# Binder Design Against a Cobalamin B12-Binding Domain Protein

The target is a cobalamin B12-binding domain-containing protein from Pleosporales, and the binder is a 65-residue minibinder.

Target sequence: MEQPRRGPFRLVTVNTAPERAKKVIGRMIEELDGHYKIDHVANCTKIDEVASTVREHQPEVLFSASMWTPEEVAKIHSIAKSERPVQHGPDAVVQYLLEVVPGLLDSIER

Starting binder sequence: MSERERREEALRELLEAMARVFARRLGSAGAPERFRAEILPDGRVAFIDVDFDEEFERELDRAAQ

Structure prediction before any mutation:
């Protein structure tokens, strides 16, 4: 009997190429399969779809692909955040920025 | 501790695991400049912005062979 995986975590992608989104996310899920249950519940091909998709699925994770400009990414995140207006001030918001970290990359490659 | 704190920890662990997957595939020069994430106060929503391209997708395909 396998141990229960953590999750489920619902994931939405914002990607103009749905088949690419499915492939990339599917590969990531496969690599994490031992510990995480991740459900790729939807993909938005247009920014206009983000509001209703986030509202309907209430994902834990939203993935914006590389074809969006920085301005478009900011708009996508702003829309998704406004559909879940849980605002408690700066102390209630946990921001986690993981940029390319040399130490992390070294430990993974080695 | 609290249910909120446990959920935030689980999302942080998930984000780090996803970052490891991407970093492993992007360990060569030209890795994306950022992997950005934000966890909201209720610990249920994280936004991930991964700046990768079609070359990254091709690397995933090669690894699957």
């Amino acid at each position: 009997m396998e141990q229960p995986r953590r999750g489920p975590f619902r994931l939405v992608t914002v990607n103009t190429a749905p088949e690419r989104a499915k492939k990339v996310i599917g590969r990531m899920i496969e690599e994490l399969d031992g510990h995480y249950k991740i459900d790729h519940v939807a993909n938005c091909t247009k920014i206009d779809e983000v509001a209703s998709t986030v509202r309907e699925h209430q994902p834990e994770v939203l993935f914006s692909a590389s074809m969006w400009t920085p301005e478009e990414v900011a708009k996508i995140h702003s829309i998704a955040k406004s559909e879940r207006p849980v605002q408690h001030g700066p102390d209630a918001v946990v921001q986690y920025l993981l940029e390319v970290v040399p130490g992390l990359l070294d430990s993974i490659e080695r | 501790m609290s249910e909120r704190e446990r959920r935030e920890e689980a999302l942080r662990e998930l984000l780090e695991a996803m970052a490891r997957v991407f970093a492993r595939r992007l360990g060569s020069a030209g890795a994306p400049e950022r992997f950005r994430a934000e966890i909201l106060p209720d610990g249920r929503v994280a936004f991930i912005d991964v700046d990768f391209d079609e070359e990254f997708e091709r690397e995933l395909d090669r690894a699957a062979q």

The structures and binding effects described here are all computed by models, and none should be taken as an experimental finding.

## V21A and A23P

According to the prediction, V21A with A23P makes the binder worse at holding the target, so neither substitution is kept. Both sites lie in the binder's helix 1. In the starting design, Val21 packs against target Glu31 and Leu32, and Ala23 against target Leu105. The mutant has no reliably modelled placement, so its new contacts cannot be read. Proline fits poorly inside a helix, which may contribute, but the pair was tested together and the blame cannot be divided.

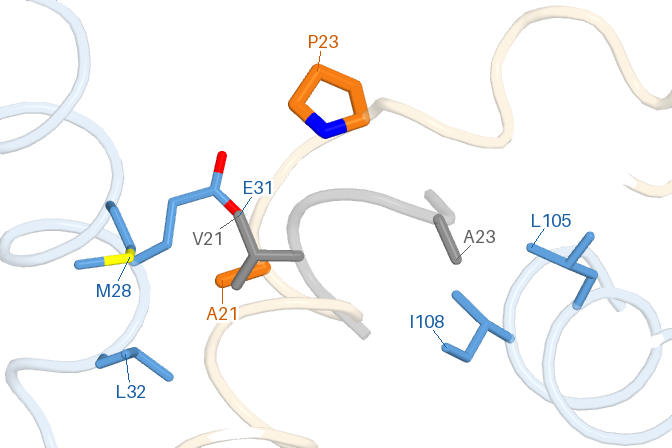
Close-up of V21A and A23P, laid onto the earlier design's pose, with old side chains in gray, new ones in orange and target residues, including Glu31, Leu32 and Leu105, in blue. Dashes in these pictures mark polar contacts in a single prediction; the text follows the consensus of the predictions, so the two can differ.

## R20E and A23L

For the binder in complex with the target, the R20E and A23L variant is predicted to be an affinity-neutral change, and the best design so far stays as it was. Both residues are in helix 1. Arg20 rests on target Leu104, a contact that Glu20 does not replace. Leu23 keeps the contact with target Leu105 that Ala23 had and adds Val100. The larger nonpolar side chain may offset what is lost at position 20.

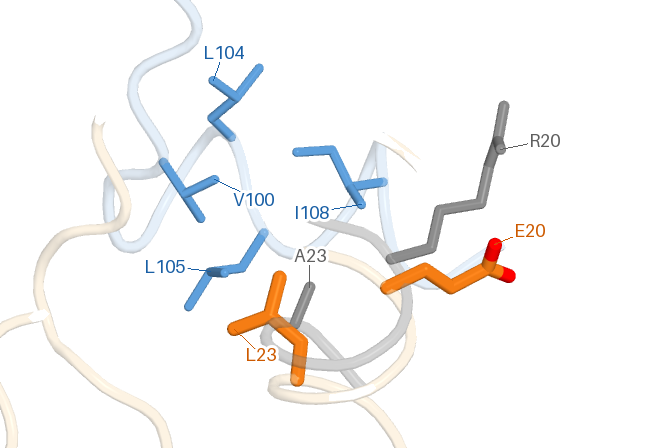
Close-up of R20E and A23L near target residues Val100, Leu104 and Leu105.

## L15F and I48V

The L15F and I48V variant looks, by prediction, like neither a better nor a worse binder than the best design so far, and it is set aside. Leu15, in helix 1, has no lasting target contact, whereas Phe15 packs on target Leu97. Ile48, in strand 2, packs on target Val61 and Phe63. The smaller Val48 keeps only Phe63, along with the backbone hydrogen bonds to target Leu62 and Ser64. A contact gained at one site and one lost at the other may roughly cancel.

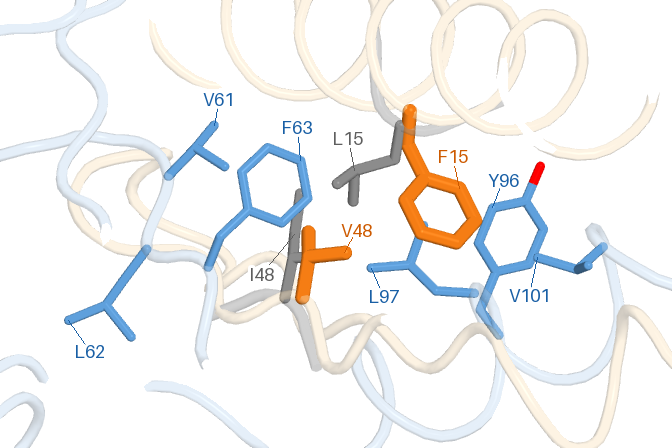
Close-up of L15F and I48V near target residues Val61, Leu62, Phe63 and Leu97.

## A10E

Shown here is this binder carrying A10E, which is predicted to match the best design so far in binding the target; the substitution is not carried forward. Ala10, in helix 1, makes only slight contact with target Arg6, Phe9 and Tyr36. Glu10 packs on Arg6. Opposite charges suit each other here, yet the modelled contact brings no predicted gain.

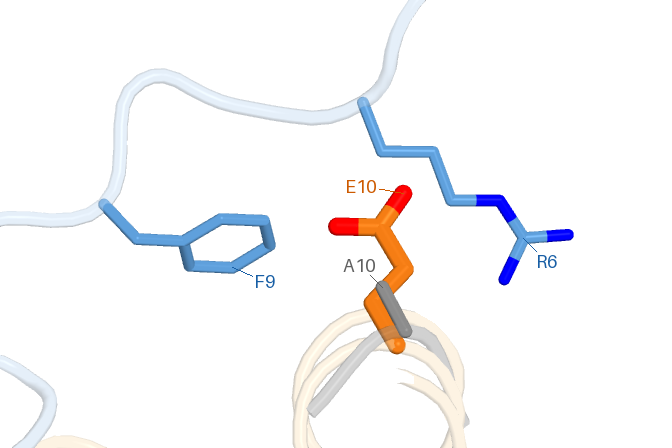
Close-up of A10E near target residues Arg6 and Phe9.

## F22I and V45A

According to the prediction, F22I with V45A makes the binder no better or worse at holding the target, and the best design so far is unchanged. Phe22, in helix 1, packs on target Met28 and Phe63; Ile22 keeps only Phe63. Val45, in the loop before strand 2, lightly touches target Pro59 and Glu60, while Ala45 packs on Glu60 and Arg84. Ile22 is still nonpolar, which may be why the loss of Met28 is tolerated.

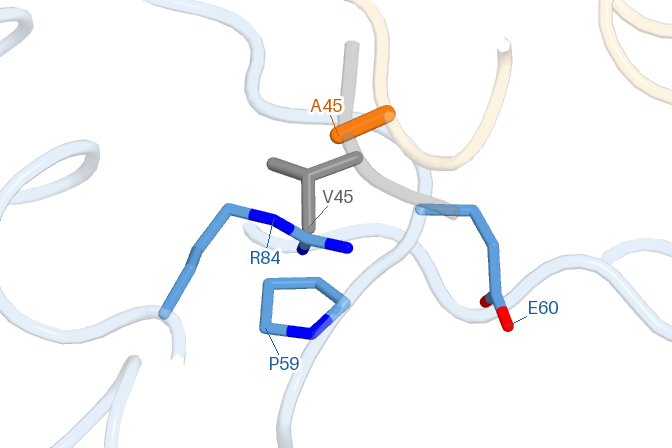
Close-up of V45A near target residues Pro59, Glu60 and Arg84.

## F22L and E57Y

For the binder in complex with the target, the F22L and E57Y variant is predicted to be an affinity-neutral change, and neither substitution is adopted. Leu22, like Ile22 in the previous mutant, keeps target Phe63 but not Met28. Glu57, in helix 2, forms a salt bridge with target Arg20. Tyr57 has no charge to do so, but still packs on Arg20. The binder also shifts in its modelled position, and contacts from Ala23 and Phe52 disappear. That remaining packing may soften the loss of the salt bridge.

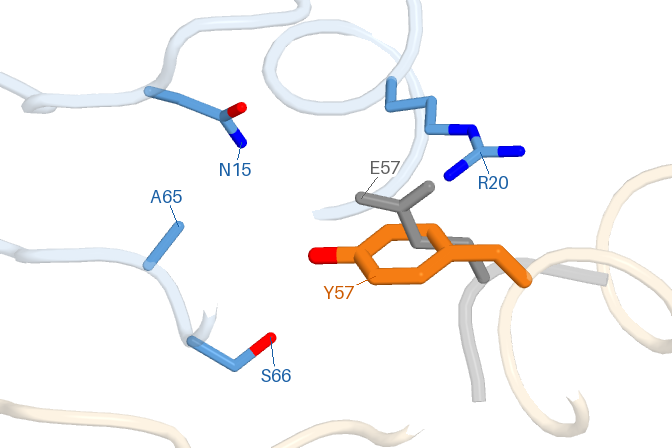
Close-up of E57Y near target residues Arg20, Ala65 and Ser66, with the old binder laid onto the new pose.

## R34H, F35M and E57Q

The R34H, F35M and E57Q variant looks, by prediction, like neither a better nor a worse binder than the best design so far, which is retained. Arg34, in a loop, only grazes target Leu98, and His34 has no lasting contact. Phe35, in strand 1, packs on Leu98, but Met35 does not. Gln57 is uncharged, so it loses the salt bridge with target Arg20 and is left with a slight touch. One contact gained elsewhere, from Ala64 to target Lys23, hardly explains why so many losses cost so little.

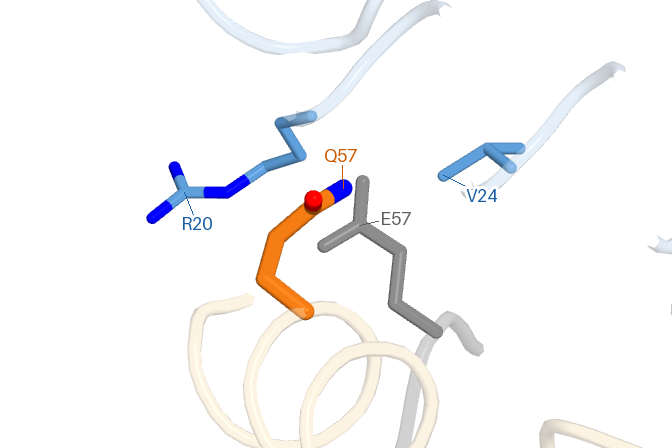
Close-up of E57Q near target residues Arg20 and Val24.

## R24K and F47Y

Shown here is this binder carrying R24K and F47Y, which is predicted to match the best design so far in binding the target; neither substitution is kept. Arg24, in helix 1, forms a salt bridge with target Glu31 and packs on Ile108. Lys24 has the same charge but makes no lasting contact. Phe47, in strand 2, packs on target Leu62, His77, Ala80 and Lys81. Tyr47 keeps the last two, and its side chain hydrogen-bonds to the backbone of Lys81. That polar contact may compensate for some of the lost packing.

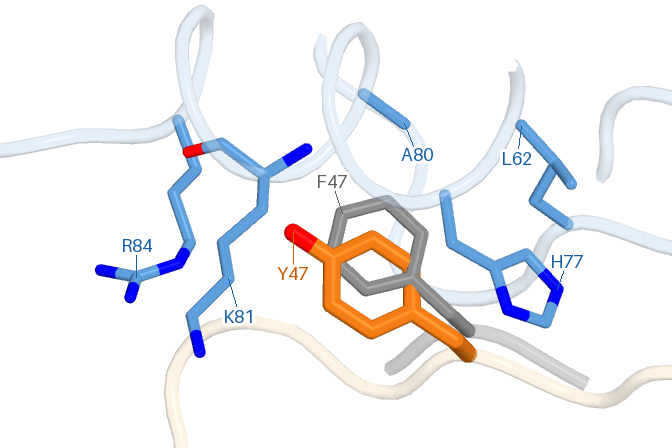
Close-up of F47Y near target residues Leu62, His77, Ala80 and Lys81.

## M18D, R36W and V45H

According to the prediction, M18D, R36W and V45H together make the binder worse at holding the target, and all three are dropped. Met18, in helix 1, packs on target Met28 and Phe63. Arg36, in strand 1, and Val45, in the loop, make only slight contacts. The mutant's placement is too uncertain for its contacts to be read. Putting a charged aspartate where methionine meets two nonpolar residues is a plausible cause, though the other two changes cannot be excluded.

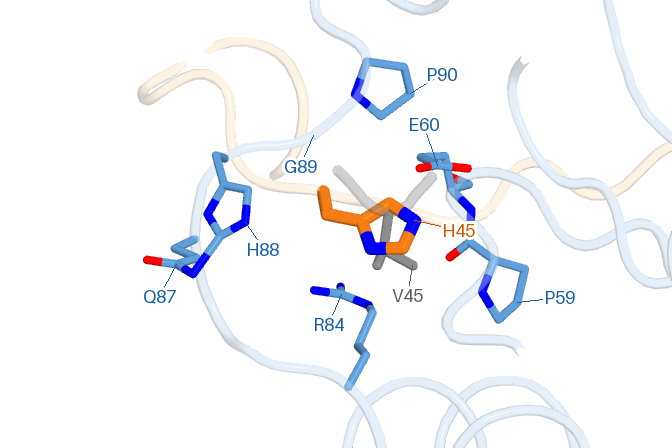
Close-up of V45H near target residues Pro59, Glu60 and Arg84.

## V45M and V50L

For the binder in complex with the target, the V45M and V50L variant is predicted to be an affinity-enhancing change, and both substitutions are carried forward. Met45 packs on target Pro59 and Arg84, where Val45 had only a light touch on Pro59 and Glu60. Leu50, in strand 2, still packs on target Phe63, and backbone hydrogen bonds to Ser64 and Ser66 now appear. The longer nonpolar side chains may fill the surface better, but the two effects are not separated.

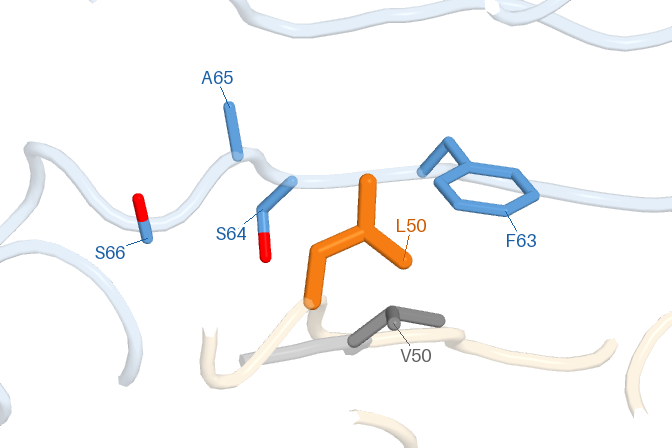
Close-up of V50L near target residues Phe63, Ser64, Ala65 and Ser66.

## R12E and L14D

The R12E and L14D variant looks like a far worse binder than the best design so far, according to the prediction, and both changes are rejected. In helix 1, Arg12 has no lasting target contact in this design, while Leu14 packs on target Phe9, Tyr36 and Ile38. No reliable placement is modelled for the mutant. The likeliest reason is that Asp14 sets a charge against a largely nonpolar patch, although R12E also reverses a charge and was not tested alone.

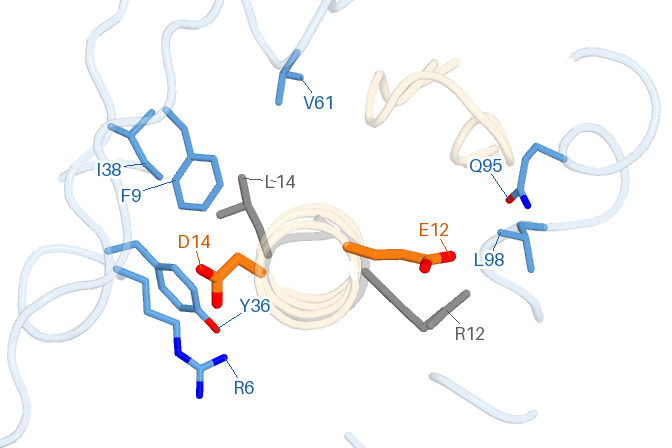
Close-up of R12E and L14D, laid onto the earlier design's pose, near target residues Phe9, Tyr36 and Ile38.

## E8R and I48L

Shown here is this binder carrying E8R and I48L, which is predicted to outperform the best design so far in binding the target; both substitutions are carried forward. Residue 8, in helix 1, has no lasting target contact as either glutamate or arginine. Leu48 keeps the packing on target Phe63 and the backbone hydrogen bonds to Leu62 and Ser64, but gives up Ile48's contact with Val61. Binder Leu15 now packs on Val61 instead. These modest rearrangements do not clearly account for the gain.

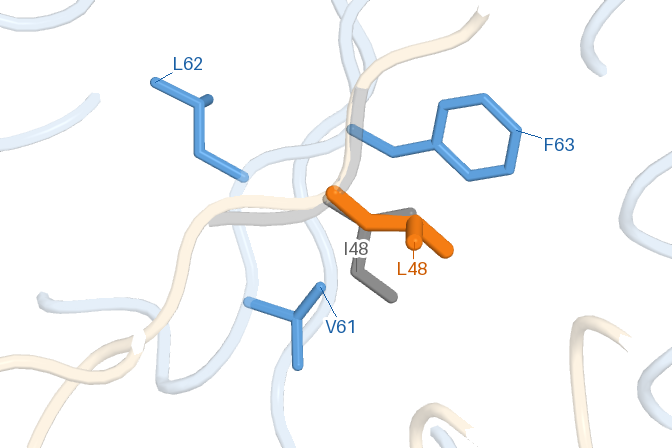
Close-up of I48L near target residues Val61, Leu62 and Phe63.

## V21S and D51Y

According to the prediction, V21S with D51Y makes the binder no better or worse at holding the target, so the best design so far stands. Val21 packs on target Met28, Glu31 and Leu32. Ser21 is smaller and polar, and has only a hydrogen bond to Glu31. Asp51, in the loop after strand 2, lightly touches target Ser66, whereas Tyr51 packs on Val73. The modelled position shifts as well. The tyrosine's new packing may offset the serine's losses.

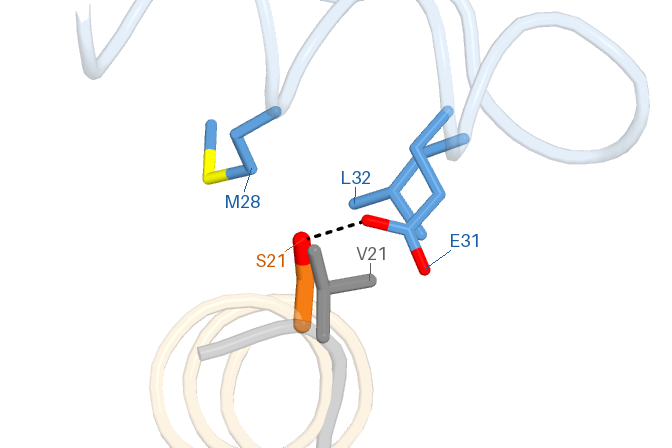
Close-up of V21S near target residues Met28, Glu31 and Leu32.

## A10E, D49H and E54P

For the binder in complex with the target, the A10E, D49H and E54P variant is predicted to be an affinity-enhancing change, and all three substitutions are carried forward. Glu10 packs on target Phe9, where Ala10 now has no lasting contact. Asp49, in strand 2, hydrogen-bonds to target Ser64 and His77 and packs on Val73; His49 packs on Ser64 and Val73 without those hydrogen bonds. Pro54, at the start of helix 2, just reaches Ser66. A10E was neutral when tried alone on the starting design, and the contacts do not show which change matters here.

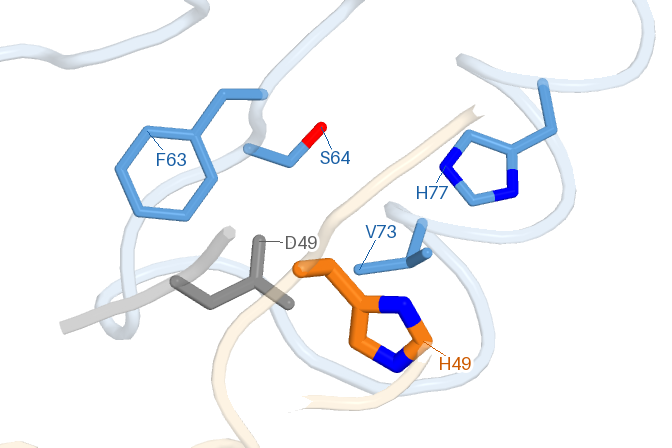
Close-up of D49H near target residues Ser64, Val73 and His77.

## A31F

The A31F variant looks, by prediction, like neither a better nor a worse binder than the best design so far, and it is not adopted. Residue 31 lies in the loop after helix 1. Neither alanine nor phenylalanine makes a lasting target contact there. A large aromatic side chain can add packing only where it meets a partner, and here none is modelled.

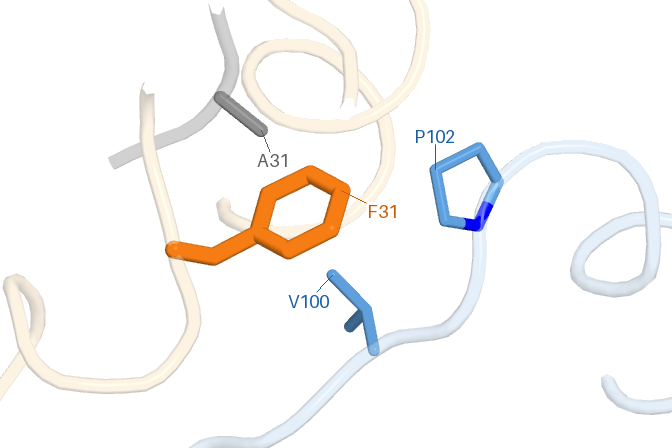
Close-up of A31F near target residues Val100 and Pro102, with the old binder laid onto the new pose.

## E38V and H49F

Shown here is this binder carrying E38V and H49F, which is predicted to match the best design so far in binding the target; neither substitution is kept. Glu38, in strand 1, forms a salt bridge with target Lys81 and also contacts Val93 and Gln95. Val38 cannot form that bridge and only brushes Tyr96, Leu97 and Leu98. Phe49 keeps target Val73, loses Ser64 and gains His77. The aromatic contact may help balance the lost charge pairing.

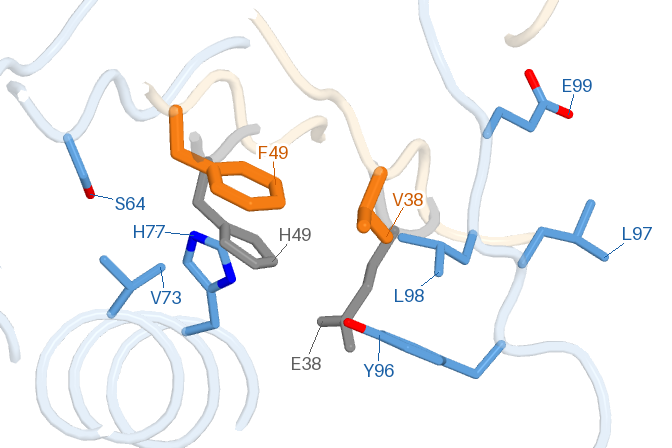
Close-up of E38V and H49F near target residues Val73, His77, Tyr96, Leu97 and Leu98.

## R12F and P41W

According to the prediction, R12F with P41W makes the binder far worse at holding the target, and both are discarded. Arg12 packs on target Tyr96 in this design, while Phe12 moves to Val94. Pro41, in the loop before strand 2, packs on target Ala92; Trp41 only skims Ala92, Val93 and Val94. The modelled position shifts, and the salt bridge from binder Glu38 to target Lys81 is lost. Two bulky aromatic side chains may force that shift, though either could be responsible.

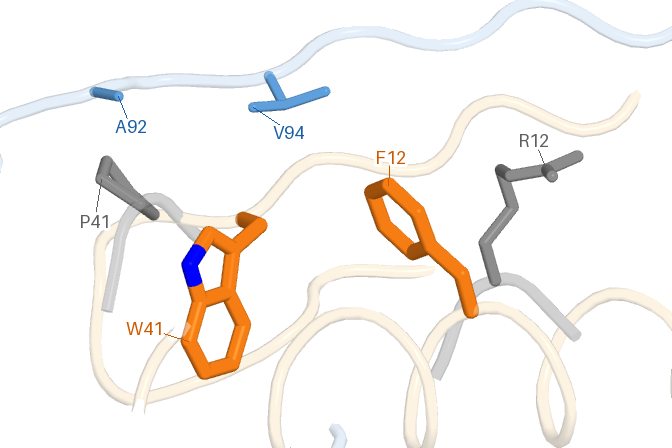
Close-up of R12F and P41W near target residues Ala92 and Val94, with the old binder laid onto the new pose.

## F47H and L48F

For the binder in complex with the target, the F47H and L48F variant is predicted to be an affinity-reducing change, and the best design so far is retained. His47 keeps target Leu62 and His77 and gains hydrogen bonds to Ser64 and His77, but loses Ala80 and Lys81. Phe48 keeps all of Leu48's contacts. Elsewhere, binder Leu11, Leu15 and Phe35 lose their packing on the target. The more polar histidine may suit this surface less well, but the larger Phe48 could also be at fault.

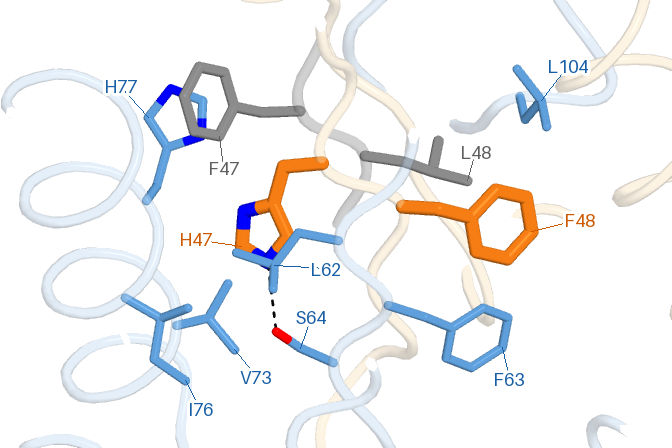
Close-up of F47H and L48F near target residues Leu62, Phe63, Ser64 and His77.

## A64F

The A64F variant looks, by prediction, like a better binder than the best design so far, and the substitution is carried forward. Ala64, near the end of helix 2, only grazes target Lys23 and Val24. Phe64 packs on Val24 and Arg27, and its backbone hydrogen-bonds to Arg27. Backbone hydrogen bonds also appear from binder Asp61 to Lys23 and from Gln65 to Arg27. As this is a single substitution, the predicted gain belongs to it, probably through the larger nonpolar surface.

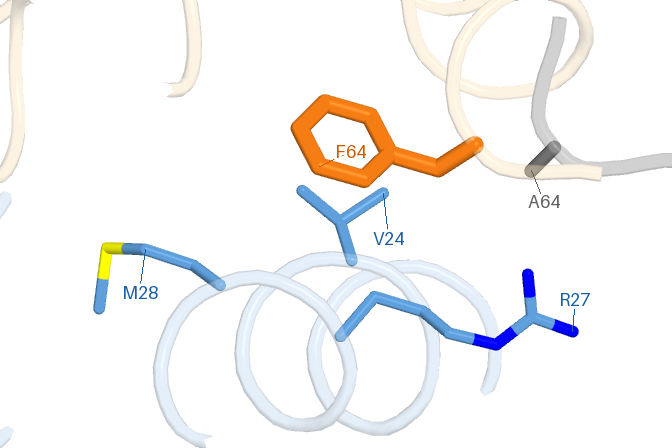
Close-up of A64F near target residues Val24 and Arg27, with the old binder laid onto the new pose.

## The Final Design

The best design overall carries E8R, A10E, V45M, I48L, D49H, V50L, E54P and A64F, and is predicted to bind far better than the starting design.

Final binder sequence: MSERERRREELRELLEAMARVFARRLGSAGAPERFRAEILPDGRMAFLHLDFDPEFERELDRAFQ

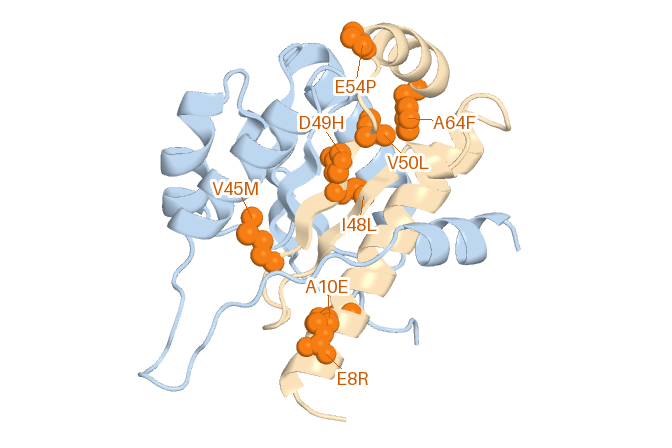
The whole final complex, with the target in pale blue, the binder in pale orange and the side chains that differ from the start as orange spheres.

## What This Target Wants From a Binder

The predictions favor a helix 1 with a nonpolar face. Leu11 and Leu14 meet target Phe9, with Leu14 also reaching Tyr36 and Ile38, while Met18 and Phe22 cover Met28 and Phe63. Position 22 appears to accept other nonpolar side chains. Aspartate at 14 or 18 is best avoided, as is proline at 23, although each was tested only alongside other changes.

Strand 2 pairs its backbone with target residues Glu60, Leu62 and Ser64. The predictions favor leucine at 48 and 50, and a large aromatic residue at 47, where tyrosine was tolerated but histidine appeared in a weaker mutant. Methionine at 45 packs on Arg84. At the end of helix 2, phenylalanine at 64 has the clearest support, because it was tested alone.

Around this core, charges should complement the target: acidic residues at 13, 38, 42 and 61 face Arg6, Lys81, Arg84 and Lys23, while arginines at 24 and 25 face Glu31. Single salt bridges seem replaceable, since mutants lacking those at 24, 38 or 57 were predicted to be neutral. Added bulk needs a partner: phenylalanine at 31 found none, and aromatic residues at 12 and 41 together came with a large predicted loss.